Nanobody design against a Listeriaceae DUF1877 family protein

The target is a DUF1877 family protein from Listeriaceae.

Target sequence: MGLHGYYYYIDEPGMREIKAGDESVFTLPMLLSLDEYWEIIHYIFCGKTKNGKTPWGYIVPLKIENEIRDSLATVYFIYPEQVRMAKDALFSITEEEFVATYSFKELKKAGLYGINWRTKKDKLEKELRINFQALRTFFNKVAQSDDCIIFYVV

Starting nanobody, numbered sequentially: QVQLVESGGGLVQAGGSLRLSCAASGATFIILMTTWFRQAPGKEREFVAAVFSASGVTTYLPSVKGRFTISRDNAKNTVYLQMSSLKPEDTAVYYCGGEIRRPPDSRFPELYWGQGTQVTVSS

All structures and outcomes here are model predictions, and none has been checked by experiment.

The first step makes the binder replacements E99Q and R107H, and the predicted effect is negative. Q99 keeps the glutamate's contacts with target P29 and M30. R107, in CDR3, forms salt bridges with target D35 and E127, hydrogen-bonds to N131 and lies against S33, I130, N131 and A134. Histidine retains only the I130 contact and a backbone hydrogen bond to S33, so its shorter, mostly neutral side chain is the likelier culprit.

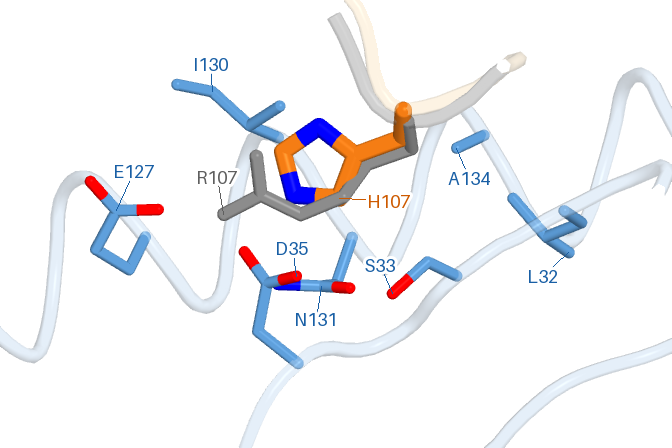
R107H near target S33, D35, E127 and I130, with the old side chain gray, the new one orange and target residues blue. The close-ups each come from a single predicted structure, whose polar contacts are dashed; the text goes by what most predictions agree on, which may be fewer bonds.

Step two tries L32D with R107E, and the variant is far less likely to bind, by the model. It has no reliable pose to inspect. Binder L32, in CDR1, originally rests on target Y6 and M30, so plausibly one new carboxylate lands on a greasy surface while the other faces the acidic D35 and E127.

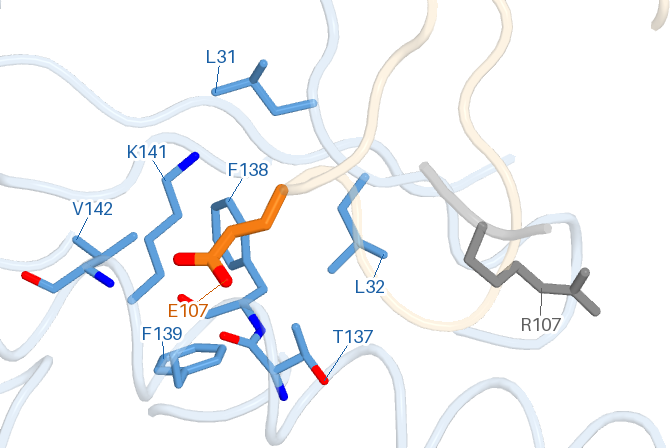
R107E, with the variant overlaid on the earlier pose, and target L31, L32, T137 and F138.

With S55G and R101E, the modelled interface deteriorates sharply. S55 in CDR2 loses its backbone hydrogen bond to target G2, and R101 its salt bridge to target D35, although binder R102 takes up that partner. Binder A54 also lets go of G2 and H4, and F52 of Y6. A floppier glycine could unsettle CDR2, and glutamate is a poor match for D35, but the two effects cannot be separated.

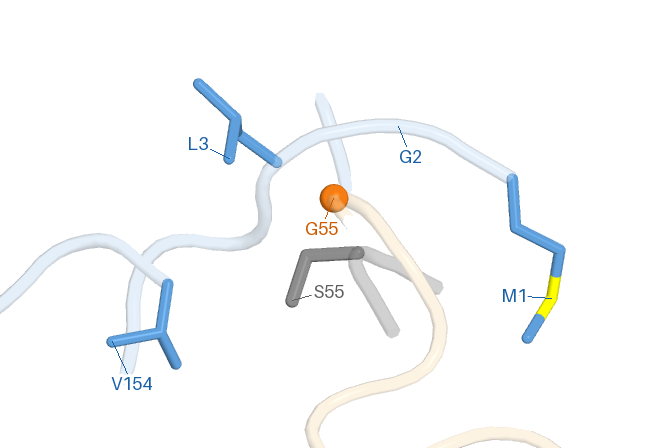
S55G beside target M1, G2, L3 and V154.

Next come R102P and P109V in CDR3, giving a better predicted binder and a new incumbent. Position 102 makes no lasting target contact either way. V109 covers target M30, L31 and L32 as proline did, and adds a backbone hydrogen bond to L31, for which proline lacks the amide hydrogen. Binder F108 also reaches target F138, while D105 ends up near the like-charged target E127. The new bond is an attractive explanation, though P102 may help by stiffening the loop.

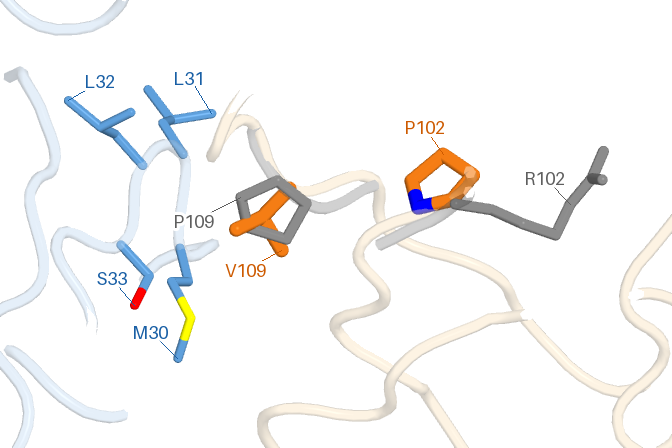
P109V and R102P, shown with target M30, L31, L32 and S33.

Step five combines L32R with R107E, and predicted binding is much weaker. Again no dependable pose emerges. The incumbent's L32 leans on target M30, which may tolerate neither charge, but both this step and step two also remove the R107 salt bridges, so position 32 cannot be judged alone.

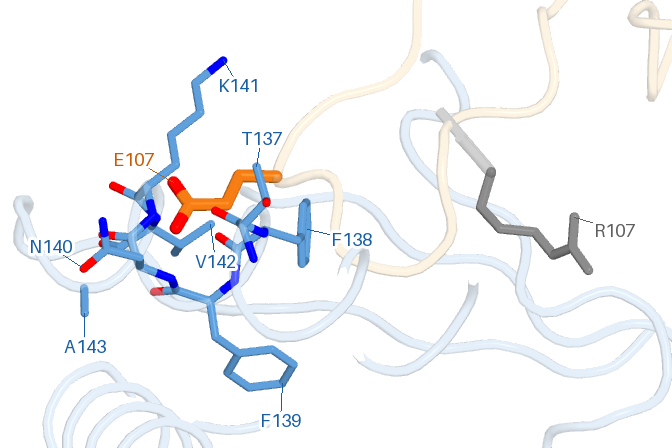
R107E in the variant superimposed on the earlier pose, with target T137, F138 and K141.

D105S and F108W together have a strongly negative predicted effect. Serine removes the like-charge pairing with target E127 and just grazes I130, which looks harmless. F108 fits against target L32, A134, T137 and F138, whereas tryptophan keeps three of these and loses A134. The larger ring may fit poorly, though the contacts hardly account for so large a drop.

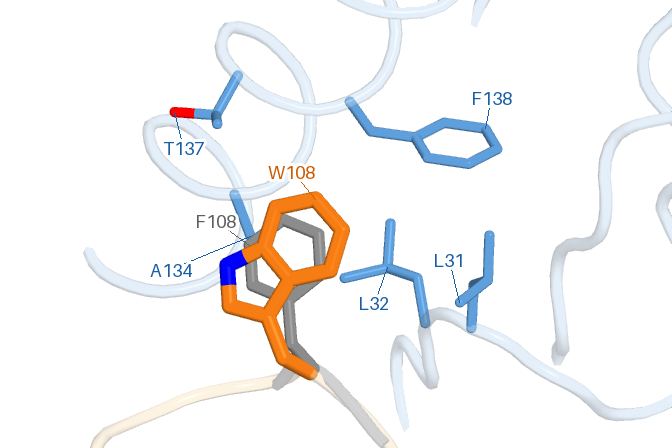
F108W among target L31, L32, A134, T137 and F138.

For M33K with E99D, the modelled interface improves, and both replacements join the incumbent. Binder M33 in CDR1 simply lies against target M30. Lysine keeps that contact and hydrogen-bonds to the backbone of target F26 and L28, whose carbonyls are natural partners for an ammonium group. D99 gives up target P29 but keeps its packing and hydrogen bond with M30. Binder S55 and L111 also pick up target V154 and P29, respectively. Lysine's new bonds probably contribute, although neither replacement is tested alone.

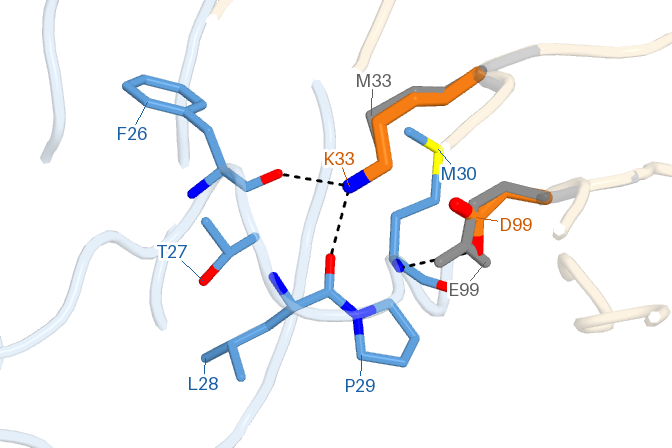
M33K and E99D along the target stretch from F26 to M30.

Step eight, F52L plus S53E in CDR2, yields a poorer predicted binder. F52 spans target Y6, F26, M30, Y152 and V154, and leucine misses both tyrosines. Position 53 only loses a glancing contact with target M1, while binder T59 shifts from target L72 to F26. This broad hydrophobic patch seems to be better filled by an aromatic ring.

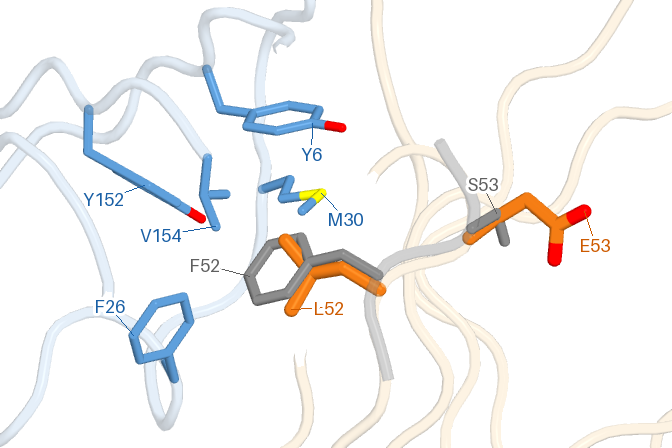
F52L and S53E with target Y6, F26, M30, Y152 and V154.

When G56R is paired with V109I, predicted binding becomes far weaker. Isoleucine preserves valine's contacts, including the bond to target L31, and adds S33. In CDR2, R56 loses glycine's faint contact with target M1, A54 its backbone bond to G2, and S55 its contact with V154. That pattern suggests the loop needs glycine's conformational freedom, though crowding by isoleucine remains possible.

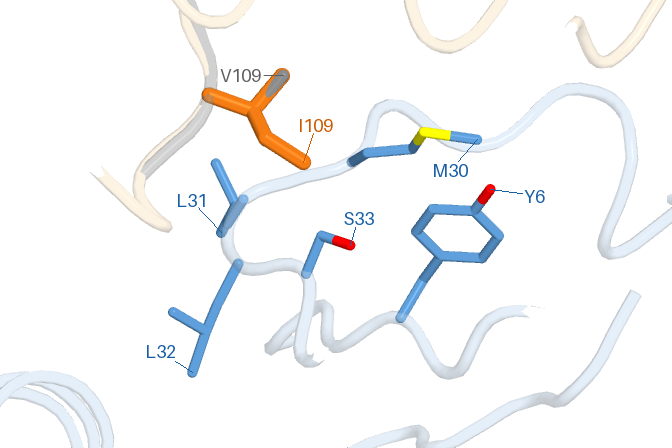
V109I against target Y6, M30, L31, L32 and S33.

Step ten introduces S53M and R107F, making the design less likely to bind, by the model. Methionine finds no stable partner where serine brushed target M1. F107 touches only target Q133 and A134, giving up all of arginine's salt bridges and hydrogen bonds, and neighbouring F108 slips off target L32 and A134. Hydrophobic bulk appears to be no substitute for that polar network.

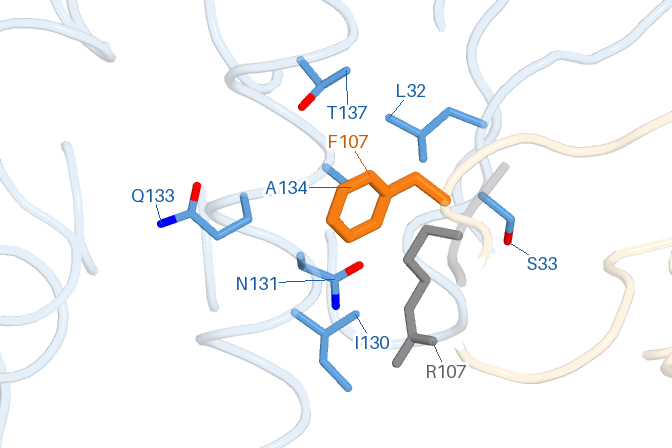
R107F near target S33, I130, N131, Q133 and A134.

The predicted effect of D99N with V109P is negative. N99 still touches target M30 but no longer bonds to its backbone. Restoring proline removes both the packing and the backbone bond with target L31. This supports the reading of step four, although the loss at 99 could matter as well.

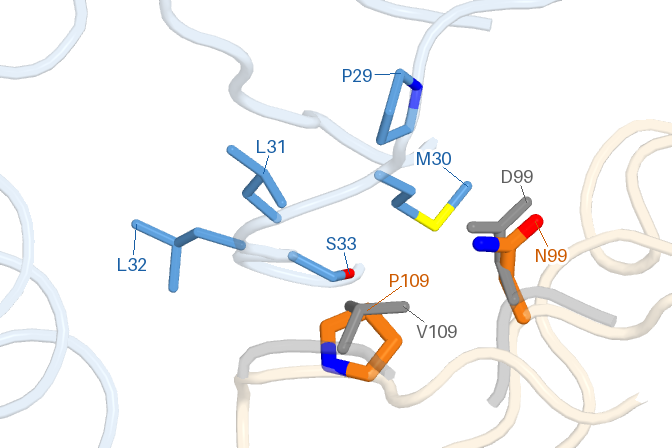
V109P and D99N beside the target segment from P29 to S33.

A54V and T59S, both in CDR2, leave predicted binding weaker. Valine keeps alanine's contact with target H4 and touches G2, but the backbone hydrogen bond to G2 disappears. S59 contacts target F26 instead of L72. A branched side chain at 54 may hold the two backbones apart, and the smaller serine may add to the cost.

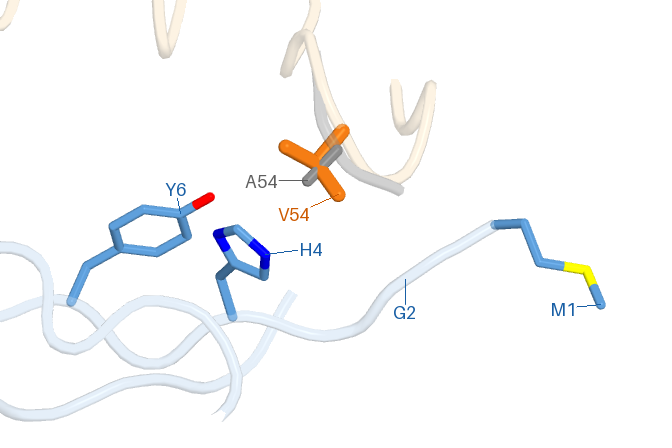
A54V next to target M1, G2, H4 and Y6.

In step thirteen, S55N and R107D make the modelled interface deteriorate. N55 hydrogen-bonds to the backbone of target G2 and V154, but serine's backbone-to-backbone bond with G2 is gone, as is that of A54. D107 keeps the backbone bond to target S33 and some packing, while losing both salt bridges and the N131 bond. An acid at 107 is thus compatible with a pose, hinting that the charges at binder position 32 contributed to the earlier collapses.

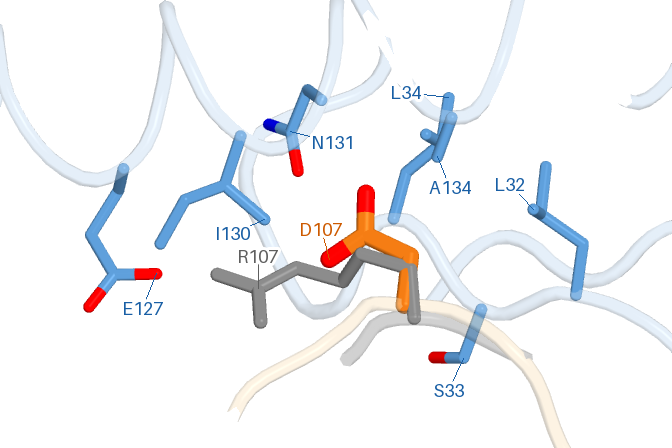
R107D with target L32, S33, E127, I130, N131 and A134.

I30T with S106N produces a better predicted binder, which becomes the incumbent. Binder position 30, in CDR1, has no persistent target contact before or after, and N106 in CDR3 only skims target I130 and A134, where serine had no steady partner. Binder R101 gains a hydrogen bond to the backbone of target S33. A subtle loop adjustment may be responsible, but the replaced residues' own contacts explain little.

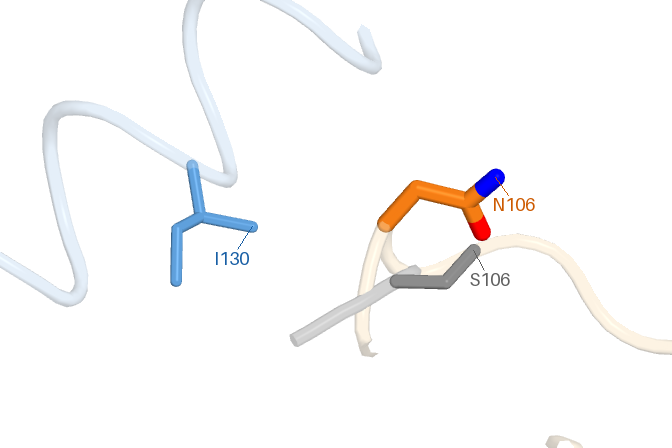
S106N beside target I130.

After R101T and L111I in CDR3, predicted binding is weaker. Threonine loses both the salt bridge to target D35 and the bond to S33. I111 sits more firmly on target P29 than leucine did, and binder D105 trades its proximity to E127 for a salt bridge with target K126. Those gains apparently do not make up for the arginine, whose removal also accompanied a loss in step three.

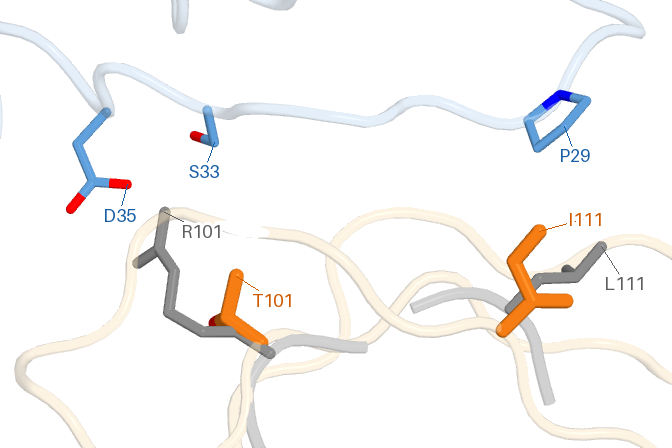
R101T and L111I with target P29, S33 and D35.

Step sixteen tries K33R and D99E, and the result is a poorer predicted binder. Both longer side chains preserve their predecessors' contacts, R33 with target F26, L28 and M30, and E99 with M30. The losses are elsewhere, as binder S55 releases target G2 and V154, and R101 loses its bond to S33. Perhaps the extra length nudges the nanobody out of position.

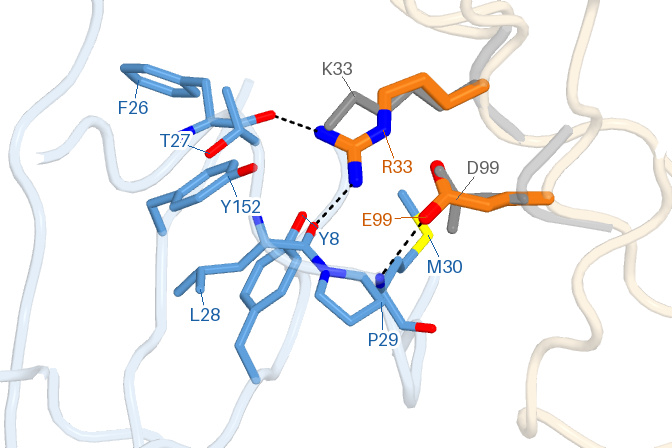
K33R and D99E near target F26, L28, P29 and M30.

With T58Y and R107S, the predicted effect is negative. Position 58 in CDR2 makes only marginal contact with target L72 as either residue. S107 keeps hydrogen bonds to target S33 and N131 and touches L32, but lacks arginine's salt bridges and packing, and binder R101 loses its S33 bond too. Hydrogen bonding alone seems insufficient at 107.

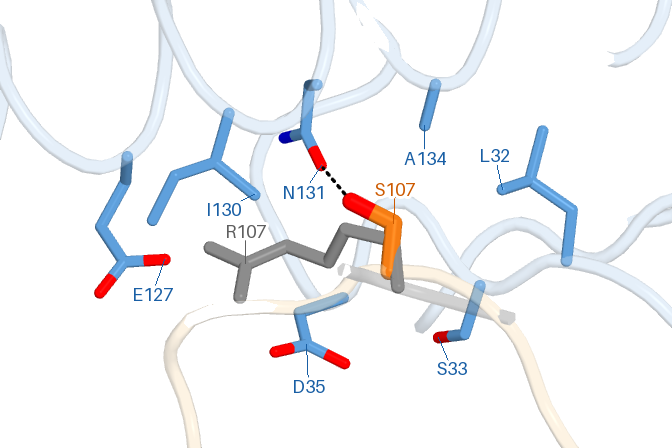
R107S with target S33, D35, E127, I130 and N131.

The best design overall is the incumbent from step fourteen, carrying I30T, M33K, E99D, R102P, S106N and P109V. It is a far better predicted binder than the start, with a confidently modelled interface.

Final sequence: QVQLVESGGGLVQAGGSLRLSCAASGATFTILKTTWFRQAPGKEREFVAAVFSASGVTTYLPSVKGRFTISRDNAKNTVYLQMSSLKPEDTAVYYCGGDIRPPPDNRFVELYWGQGTQVTVSS

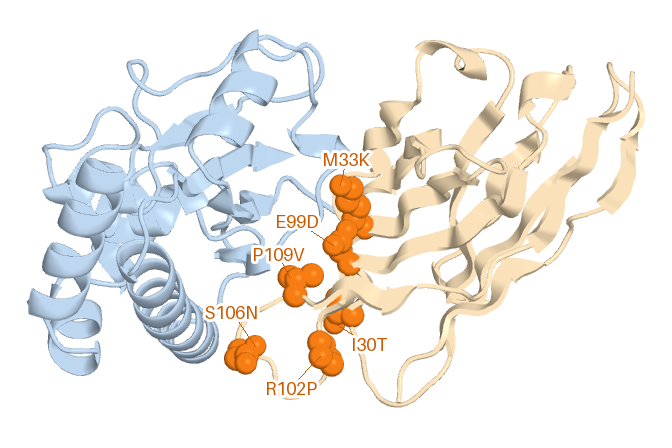
The final complex, with the target pale blue, the binder pale orange and side chains that differ from the start as orange spheres.

Bearing in mind that every replacement is tested in a pair, the predictions favor arginines at binder positions 101 and 107, facing target D35 and, for 107, E127. They favor phenylalanine at 52 on the patch around target Y6, F26 and Y152, phenylalanine at 108 against target L32, A134, T137 and F138, and leucine at 32 on target M30. The target's exposed backbone is best matched by K33 at F26 and L28, D99 at M30, V109 at L31, and a compact A54, S55 and G56 turn beside G2. They disfavor charge at binder position 32, losing either arginine, proline at 109, and bulkier side chains at 33, 54, 56, 99 or 108.